The target is a carrier domain-containing protein from Halodesulfovibrio.

Target sequence: MESRFQNIRNVINALFEDKFGIDLIKNGFEKDNFFGKSVQLCASDVVYIFFELEKKYSISLTPDIQSKKFYTLDGLSEIIRNKLP

Starting binder, a nanobody numbered sequentially along its chain: DVQLVESGGGSVQAGGSLRLSCAASGKVSDGIVLGWFRQAPGKEREGVAAGVKGGSATYYADSVKGRFTVSLDNAENTVYLQMNSLKPEDTALYYCAAIPKVRDSDGILILPVYWGQGTQVTVSS

Structure prediction before any mutation:
Amino acid sequence: MESRFQNIRNVINALFEDKFGIDLIKNGFEKDNFFGKSVQLCASDVVYIFFELEKKYSISLTPDIQSKKFYTLDGLSEIIRNKLP
Amino acid sequence: DVQLVESGGGSVQAGGSLRLSCAASGKVSDGIVLGWFRQAPGKEREGVAAGVKGGSATYYADSVKGRFTVSLDNAENTVYLQMNSLKPEDTALYYCAAIPKVRDSDGILILPVYWGQGTQVTVSS
């Protein structure tokens, strides 16, 4: 697993822990859908993440928020990694 | 499933103000996100501000925080964007967006985005 992917994953995980009280990595939820039973986010929670990550990385995530990959830790990390130089 | 009608765009000089409105109709249930995106020429569409029907949470892009205020009239399903201290870089086509949580054909929960037609905001120096 490349270090840039892992760094992005850690940033997103810290955001989840700080805002939602959920440590996705520690609980083994890296591939769990954010709306599923293990994570249980609502639409506004994911929109919060969207705004925070657009800010953090200075990227557009508008085309990605509708993608199924957006709603897992590993999928979202891959989306962001692929958008960075 | 959601229809959106924007209004309030126009031309102003830098430092000016505009207020955008968006009336939502159709399946507009509590928990839906109603908000604003924008697209400047040659750029990708970006999130600007959003609110939540039936809630108090608001979200802002850093570039507009402190200058723009999103608000929502829950009874009228109308989201507003008060835009103050406008800058030339705010020039863009502004889109109202509705973001419900829905199940796709595979039963997976997703966030489709329903778009308005857009309203132009032009800020001259």

All structures and binding outcomes here are predictions from modelled complexes, not measurements.

## Variant 1: I110Q/V113I

Q: In the binder's CDR3, Ile110 rests against target Tyr71, while Val113 touches target Gln66 and hydrogen-bonds to it through the backbone. Does predicted binding rise after I110Q/V113I?

A: No, it falls sharply. Gln110 only grazes the target, and Ile113 reaches target Ile65 but loses the hydrogen bond. Either loss could be responsible. The starting design remains the current lead.

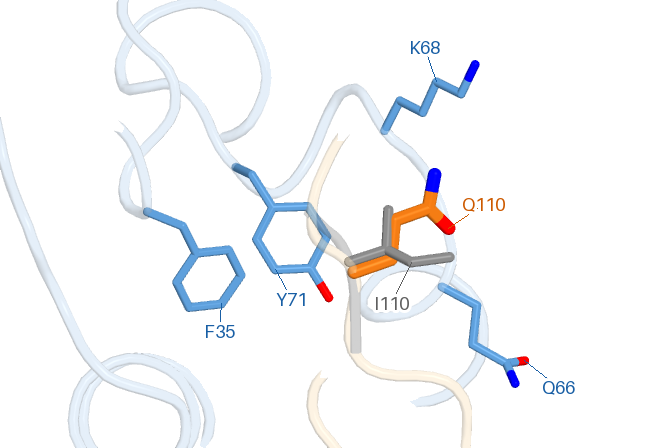
I110Q near target Phe35, Gln66, Lys68 and Tyr71, with the old side chain gray, the new one orange and target residues blue. Each close-up shows one of several predicted models, with close polar atoms joined by dashes; some don't hold up in repeat predictions, and the text doesn't count them.

## Variant 2: K101Q/L111V

Q: In CDR3, Lys101 touches target Phe35. Leu111 nestles among target Phe35, Ala43, Val46, Ile65 and Tyr71, with a backbone hydrogen bond to Tyr71. True or false: K101Q/L111V weakens predicted binding.

A: True, and greatly. Gln101 shifts to target Cys42 and Ala43, while Val111 keeps only its packing with Phe35 and Tyr71. Valine may be too short for this hydrophobic pocket, though Gln101 could contribute.

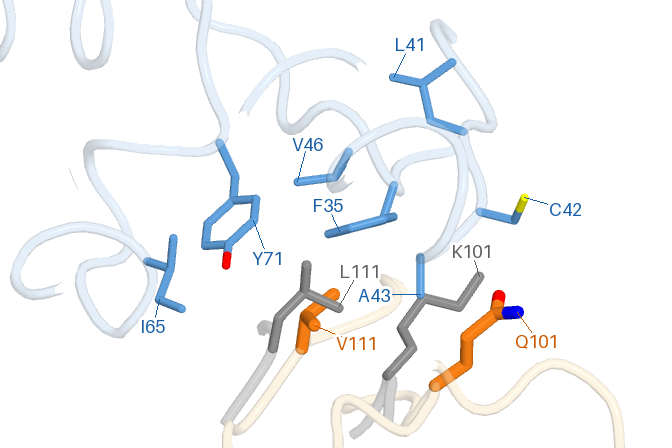
K101Q/L111V with target Phe35, Cys42, Ala43, Val46, Ile65 and Tyr71.

## Variant 3: V52A/Y59R

Q: In CDR2, Val52 touches target Ser44. Tyr59 hydrogen-bonds to that serine's backbone and lies against target Tyr48 and Phe51. Does V52A/Y59R improve modelled binding?

A: No, it makes it much worse. Ala52 has no lasting contact. Arg59 keeps Tyr48 and forms a salt bridge with target Asp45, but loses Phe51 and the hydrogen bond. The charge pair apparently cannot offset the combined losses.

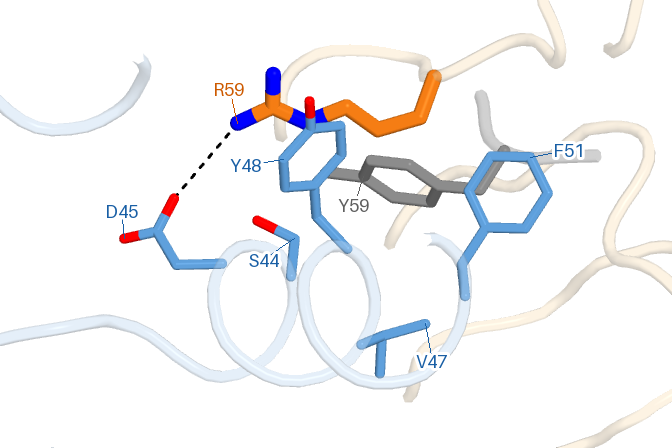
Y59R with target Ser44, Asp45, Val47, Tyr48 and Phe51.

## Variant 4: S29P

Q: Ser29 in CDR1 makes no stable contact with the target. What is the expected binding outcome of S29P?

A: Probably diminished binding. Pro29 is also off the interface, and binder Glu44 gains a hydrogen bond to target Ser60, so the contacts do not explain the decline. Proline may restrict the loop unfavorably.

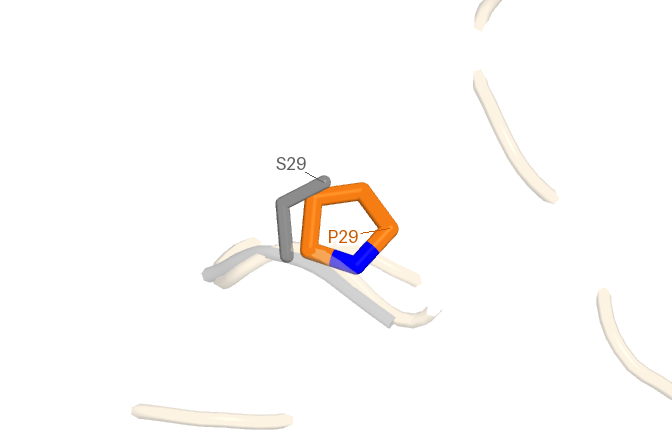
S29P, with no target residue close enough to draw.

## Variant 5: L111V/V113L

Q: Binder Leu111 fills the pocket beside target Tyr71, and binder Val113 adjoins target Gln66. How does L111V/V113L affect the computed favorability of binding?

A: It goes down steeply. Leu113 preserves the Gln66 contacts and adds target Ile65. Val111 again loses target Ala43, Val46 and Ile65 and the hydrogen bond to Tyr71. This repetition casts suspicion on valine, although it is not tested alone.

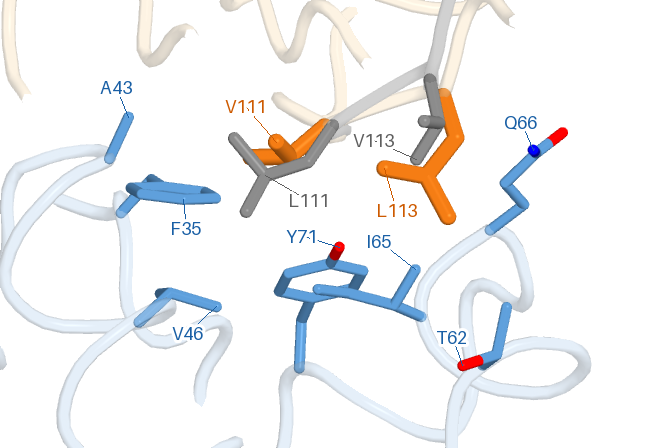
L111V/V113L with target Phe35, Ala43, Val46, Ile65, Gln66 and Tyr71.

## Variant 6: Y59S/L111I

Q: Binder Tyr59 meets target Ser44, Tyr48 and Phe51, and binder Leu111 occupies the pocket. Suppose Y59S/L111I were present. Would the nanobody be a poorer binder in the model?

A: Yes, far poorer, with no reliable placement on the target. Serine removes an aromatic ring and isoleucine moves a branch next to the backbone, so two well-packed sites may suffer at once.

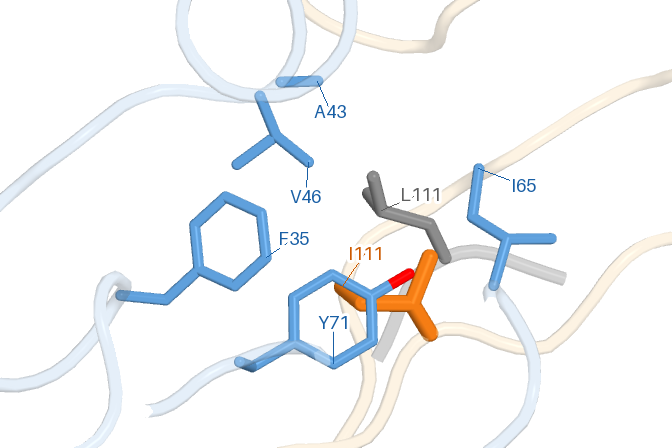
L111I with target Phe35, Ala43, Val46, Ile65 and Tyr71.

## Variant 7: I110L

Q: Binder Ile110 leans on target Tyr71. Does predicted binding rise after I110L?

A: No, it falls a long way. Leu110 touches target Lys68 as well as Tyr71, but binder Leu111 loses target Ile65. The two side chains are isomers, so shape seems to matter here, perhaps by positioning the neighboring residue in its pocket.

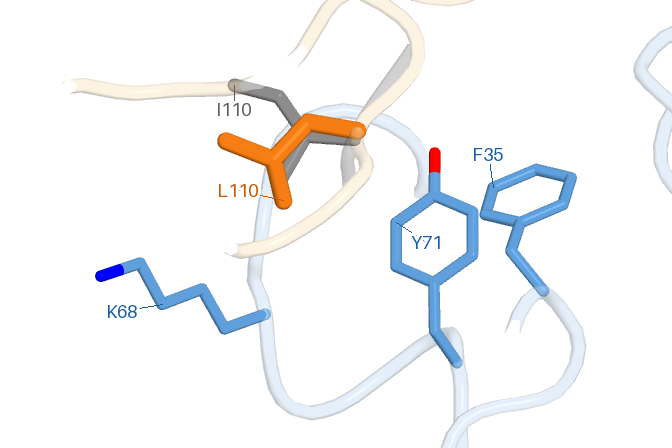
I110L with target Phe35, Lys68 and Tyr71.

## Variant 8: Y59R/L109R

Q: Binder Tyr59 lies against target Tyr48 and Phe51, and Leu109 in CDR3 against target Phe35. True or false: Y59R/L109R weakens predicted binding.

A: True, it becomes much weaker, and the model finds no dependable arrangement for the complex. Both mutations bring charge to aromatic surfaces that probably prefer nonpolar partners, but their effects cannot be separated.

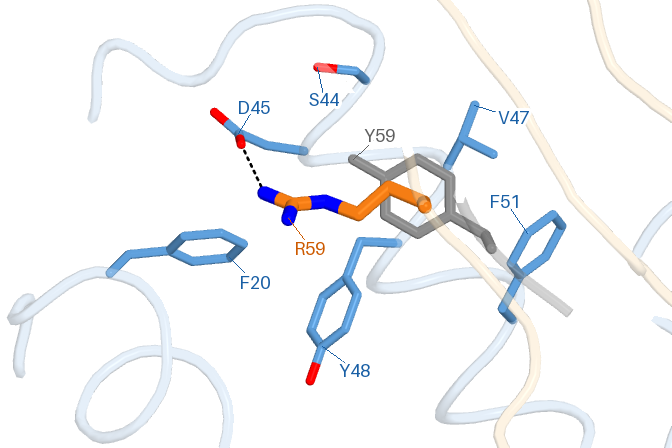
Y59R with target Phe20, Ser44, Asp45, Val47, Tyr48 and Phe51.

## Variant 9: Y59I/L111F

Q: Binder Tyr59 combines aromatic packing with a hydrogen bond to target Ser44, while binder Leu111 sits between target Phe35 and Tyr71. Does Y59I/L111F improve modelled binding?

A: No, it makes it far worse, and the binder's position becomes uncertain. Isoleucine offers neither tyrosine's ring nor its hydroxyl, and phenylalanine adds bulk. This pair alone cannot show which matters.

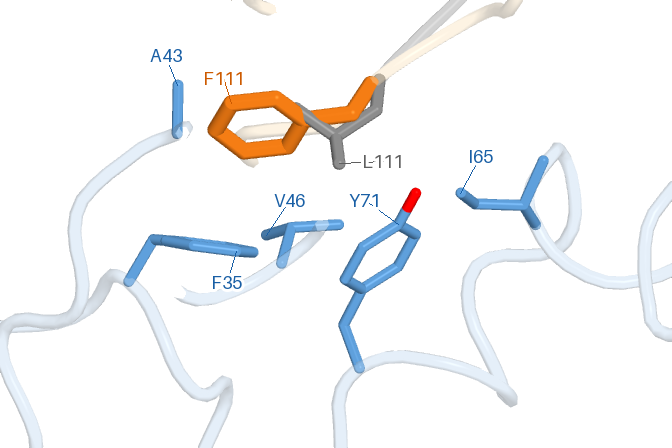
L111F with target Phe35, Ala43, Val46, Ile65 and Tyr71.

## Variant 10: V33L

Q: Val33 in CDR1 fits against target Ala43, Ser44 and Val47. What is the expected binding outcome of V33L?

A: Probably greatly diminished binding, with no trustworthy bound structure. This single mutation adds only one carbon and moves the branch outward, suggesting a snug fit against the target helix.

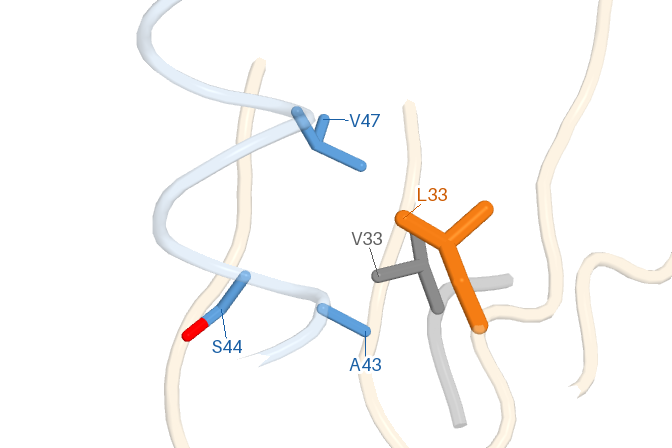
V33L with target Ala43, Ser44 and Val47.

## Variant 11: I32V/D106Y

Q: Ile32 in CDR1 has no lasting target contact, and Asp106 in CDR3 forms a salt bridge with target Lys68. How does I32V/D106Y affect the computed favorability of binding?

A: It goes up, and this variant becomes the current lead. Neither Val32 nor Tyr106 holds a stable target contact, so the cause is unclear and neither can take the credit. The salt bridge appears dispensable.

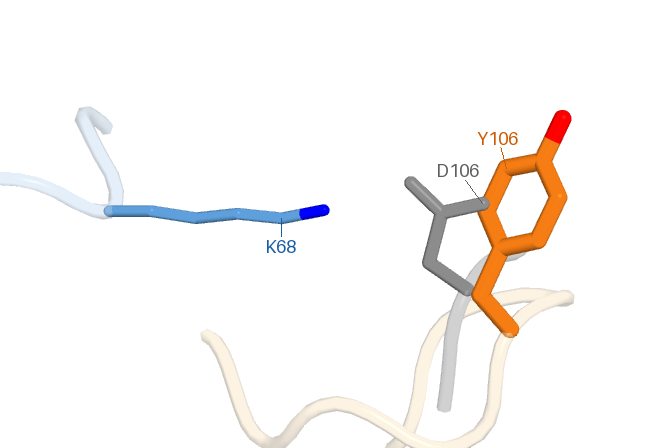
D106Y with target Lys68.

## Variant 12: P112Q

Q: In the current lead, Pro112 of CDR3 only brushes target Gln66. Suppose P112Q were present. Would the nanobody be a poorer binder in the model?

A: No, a better one, and P112Q joins I32V/D106Y in the current lead. Gln112 hydrogen-bonds to Gln66, and binder Leu109 gains a backbone hydrogen bond to target Asn33. These bonds plausibly outweigh two losses: binder Lys101's hydrogen bond to the target Leu41 backbone and binder Asp104's salt bridge with target Lys68.

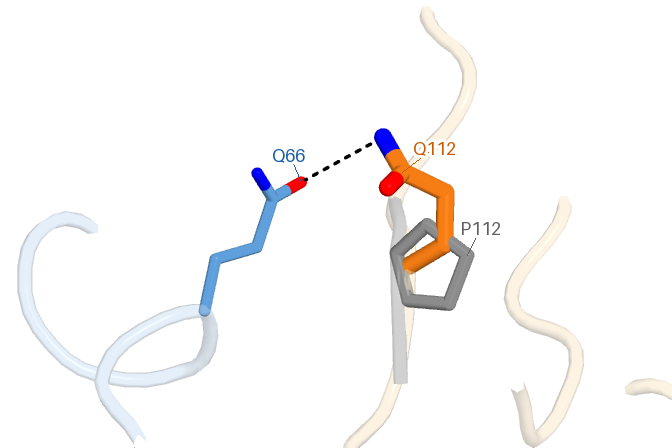
P112Q with target Gln66.

## Variant 13: L109Y/L111W

Q: Binder Leu109 now contacts target Asn33 and Phe35, and binder Leu111 still fills the pocket. Does predicted binding rise after L109Y/L111W?

A: No, it falls. Both replacements keep the old contacts, and Trp111 also reaches target Val47. However, binder Val33 loses target Ala43 and Ser44. The large ring may crowd it away, though Tyr109 could share the blame.

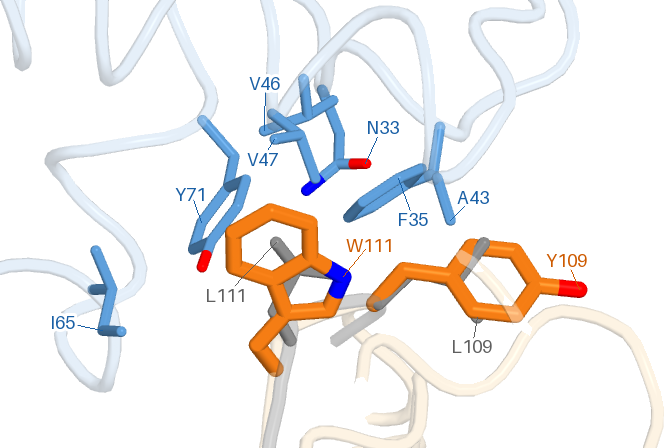
L109Y/L111W with target Asn33, Phe35, Ala43, Val46, Val47, Ile65 and Tyr71.

## Variant 14: D104N/L111F

Q: Asp104 in CDR3 now just skims target Lys68, while binder Leu111 retains its pocket contacts. True or false: D104N/L111F weakens predicted binding.

A: False; it barely shifts, and the current lead stays. Asn104 makes no stable contact. Phe111 trades target Ile65 for Val47 and keeps the hydrogen bond to Tyr71, while binder Val33 again loses Ala43 and Ser44. Phenylalanine seems tolerable here, which points toward Y59I as the problem in variant 9, although the backgrounds differ.

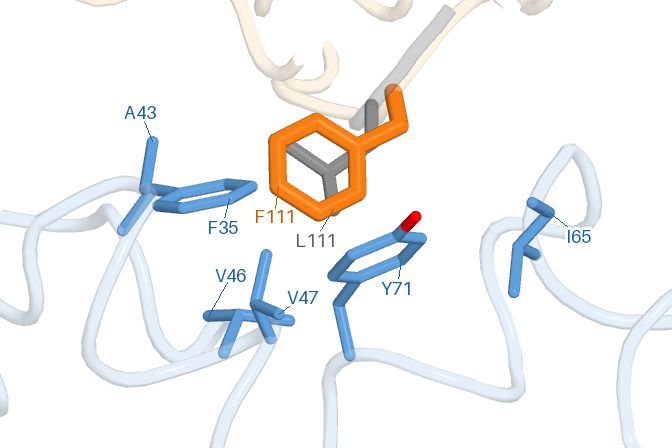
L111F with target Phe35, Ala43, Val46, Val47, Ile65 and Tyr71.

## Variant 15: L109Y/L111I

Q: Binder Leu109 touches target Asn33 and Phe35, and binder Leu111 spans the pocket from target Ala43 to Tyr71. Does L109Y/L111I improve modelled binding?

A: No, it makes it much worse. Tyr109 keeps both contacts, but Ile111 misses Ala43, and binder Gln112 loses its hydrogen bond to target Gln66. Variant 13 shares L109Y and suffers less, so isoleucine appears less suitable than tryptophan. Like valine, it branches beside the backbone, which may limit its reach.

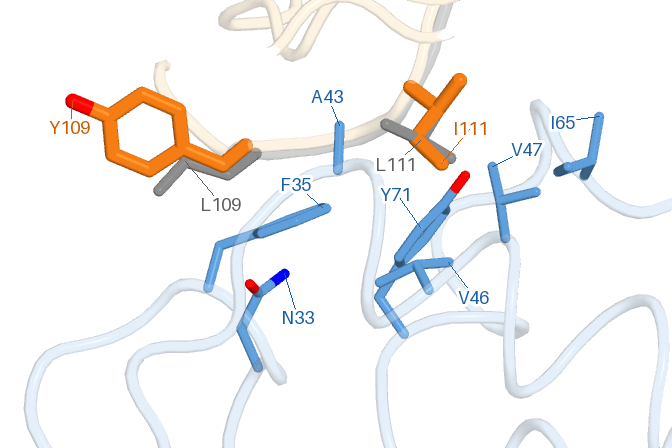
L109Y/L111I with target Asn33, Phe35, Ala43, Val46, Val47, Ile65 and Tyr71.

## Variant 16: G31V/V33P

Q: In CDR1, Gly31 lightly touches target Ala43, and Val33 meets target Ala43, Ser44 and Val47. What is the expected binding outcome of G31V/V33P?

A: Probably severely diminished binding, with no credible placement of the binder. Replacing flexible glycine and introducing rigid proline could each distort the loop.

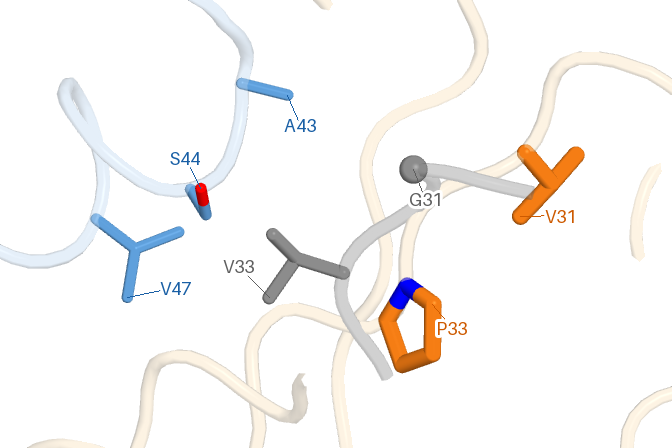
G31V/V33P with target Ala43, Ser44 and Val47.

## What the predictions favor

The best design carries I32V/D106Y/P112Q. Its interface is modelled with confidence, and it is predicted to bind far better than the start.

Final sequence: DVQLVESGGGSVQAGGSLRLSCAASGKVSDGVVLGWFRQAPGKEREGVAAGVKGGSATYYADSVKGRFTVSLDNAENTVYLQMNSLKPEDTALYYCAAIPKVRDSYGILILQVYWGQGTQVTVSS

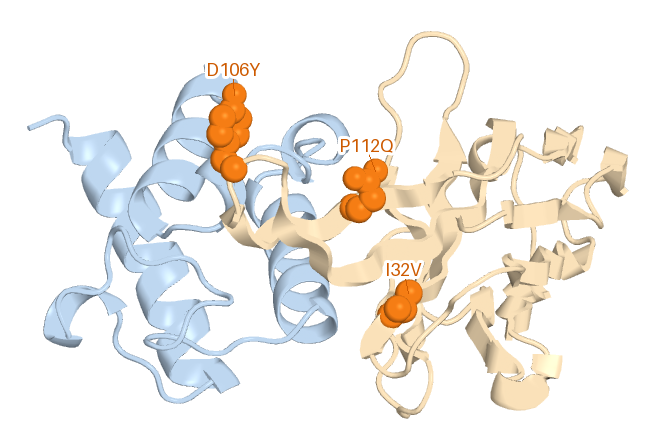
The whole final complex, with the target pale blue, the binder pale orange and side chains that differ from the start as orange spheres.

The predictions favor leucine at binder position 111, in the pocket of target Phe35, Ala43, Val46, Ile65 and Tyr71. Phenylalanine appears tolerable, tryptophan less so, and every variant with valine or isoleucine there fares badly. Nearby, the models prefer the binder's Ile110 against target Tyr71 and its polar Gln112 bonding to target Gln66. Binder Leu109 and Val113 add packing and backbone hydrogen bonds.

Along the target helix from Ala43 to Phe51, the predictions favor compact valine at binder position 33 and tyrosine, with its ring and hydroxyl, at 59, although Tyr59 is only ever replaced alongside another mutation. The binder's framework contributes untested contacts: Phe37, Arg45 and Trp115 meet target Thr62, Glu44 meets target Ser60, and Asp62 pairs with target Lys55.

Salt bridges to target Lys68 appear optional. The models argue against proline in CDR1 at the positions tried, and against treating hydrophobic residues as interchangeable, since V33L and I110L each carry a large predicted cost on their own.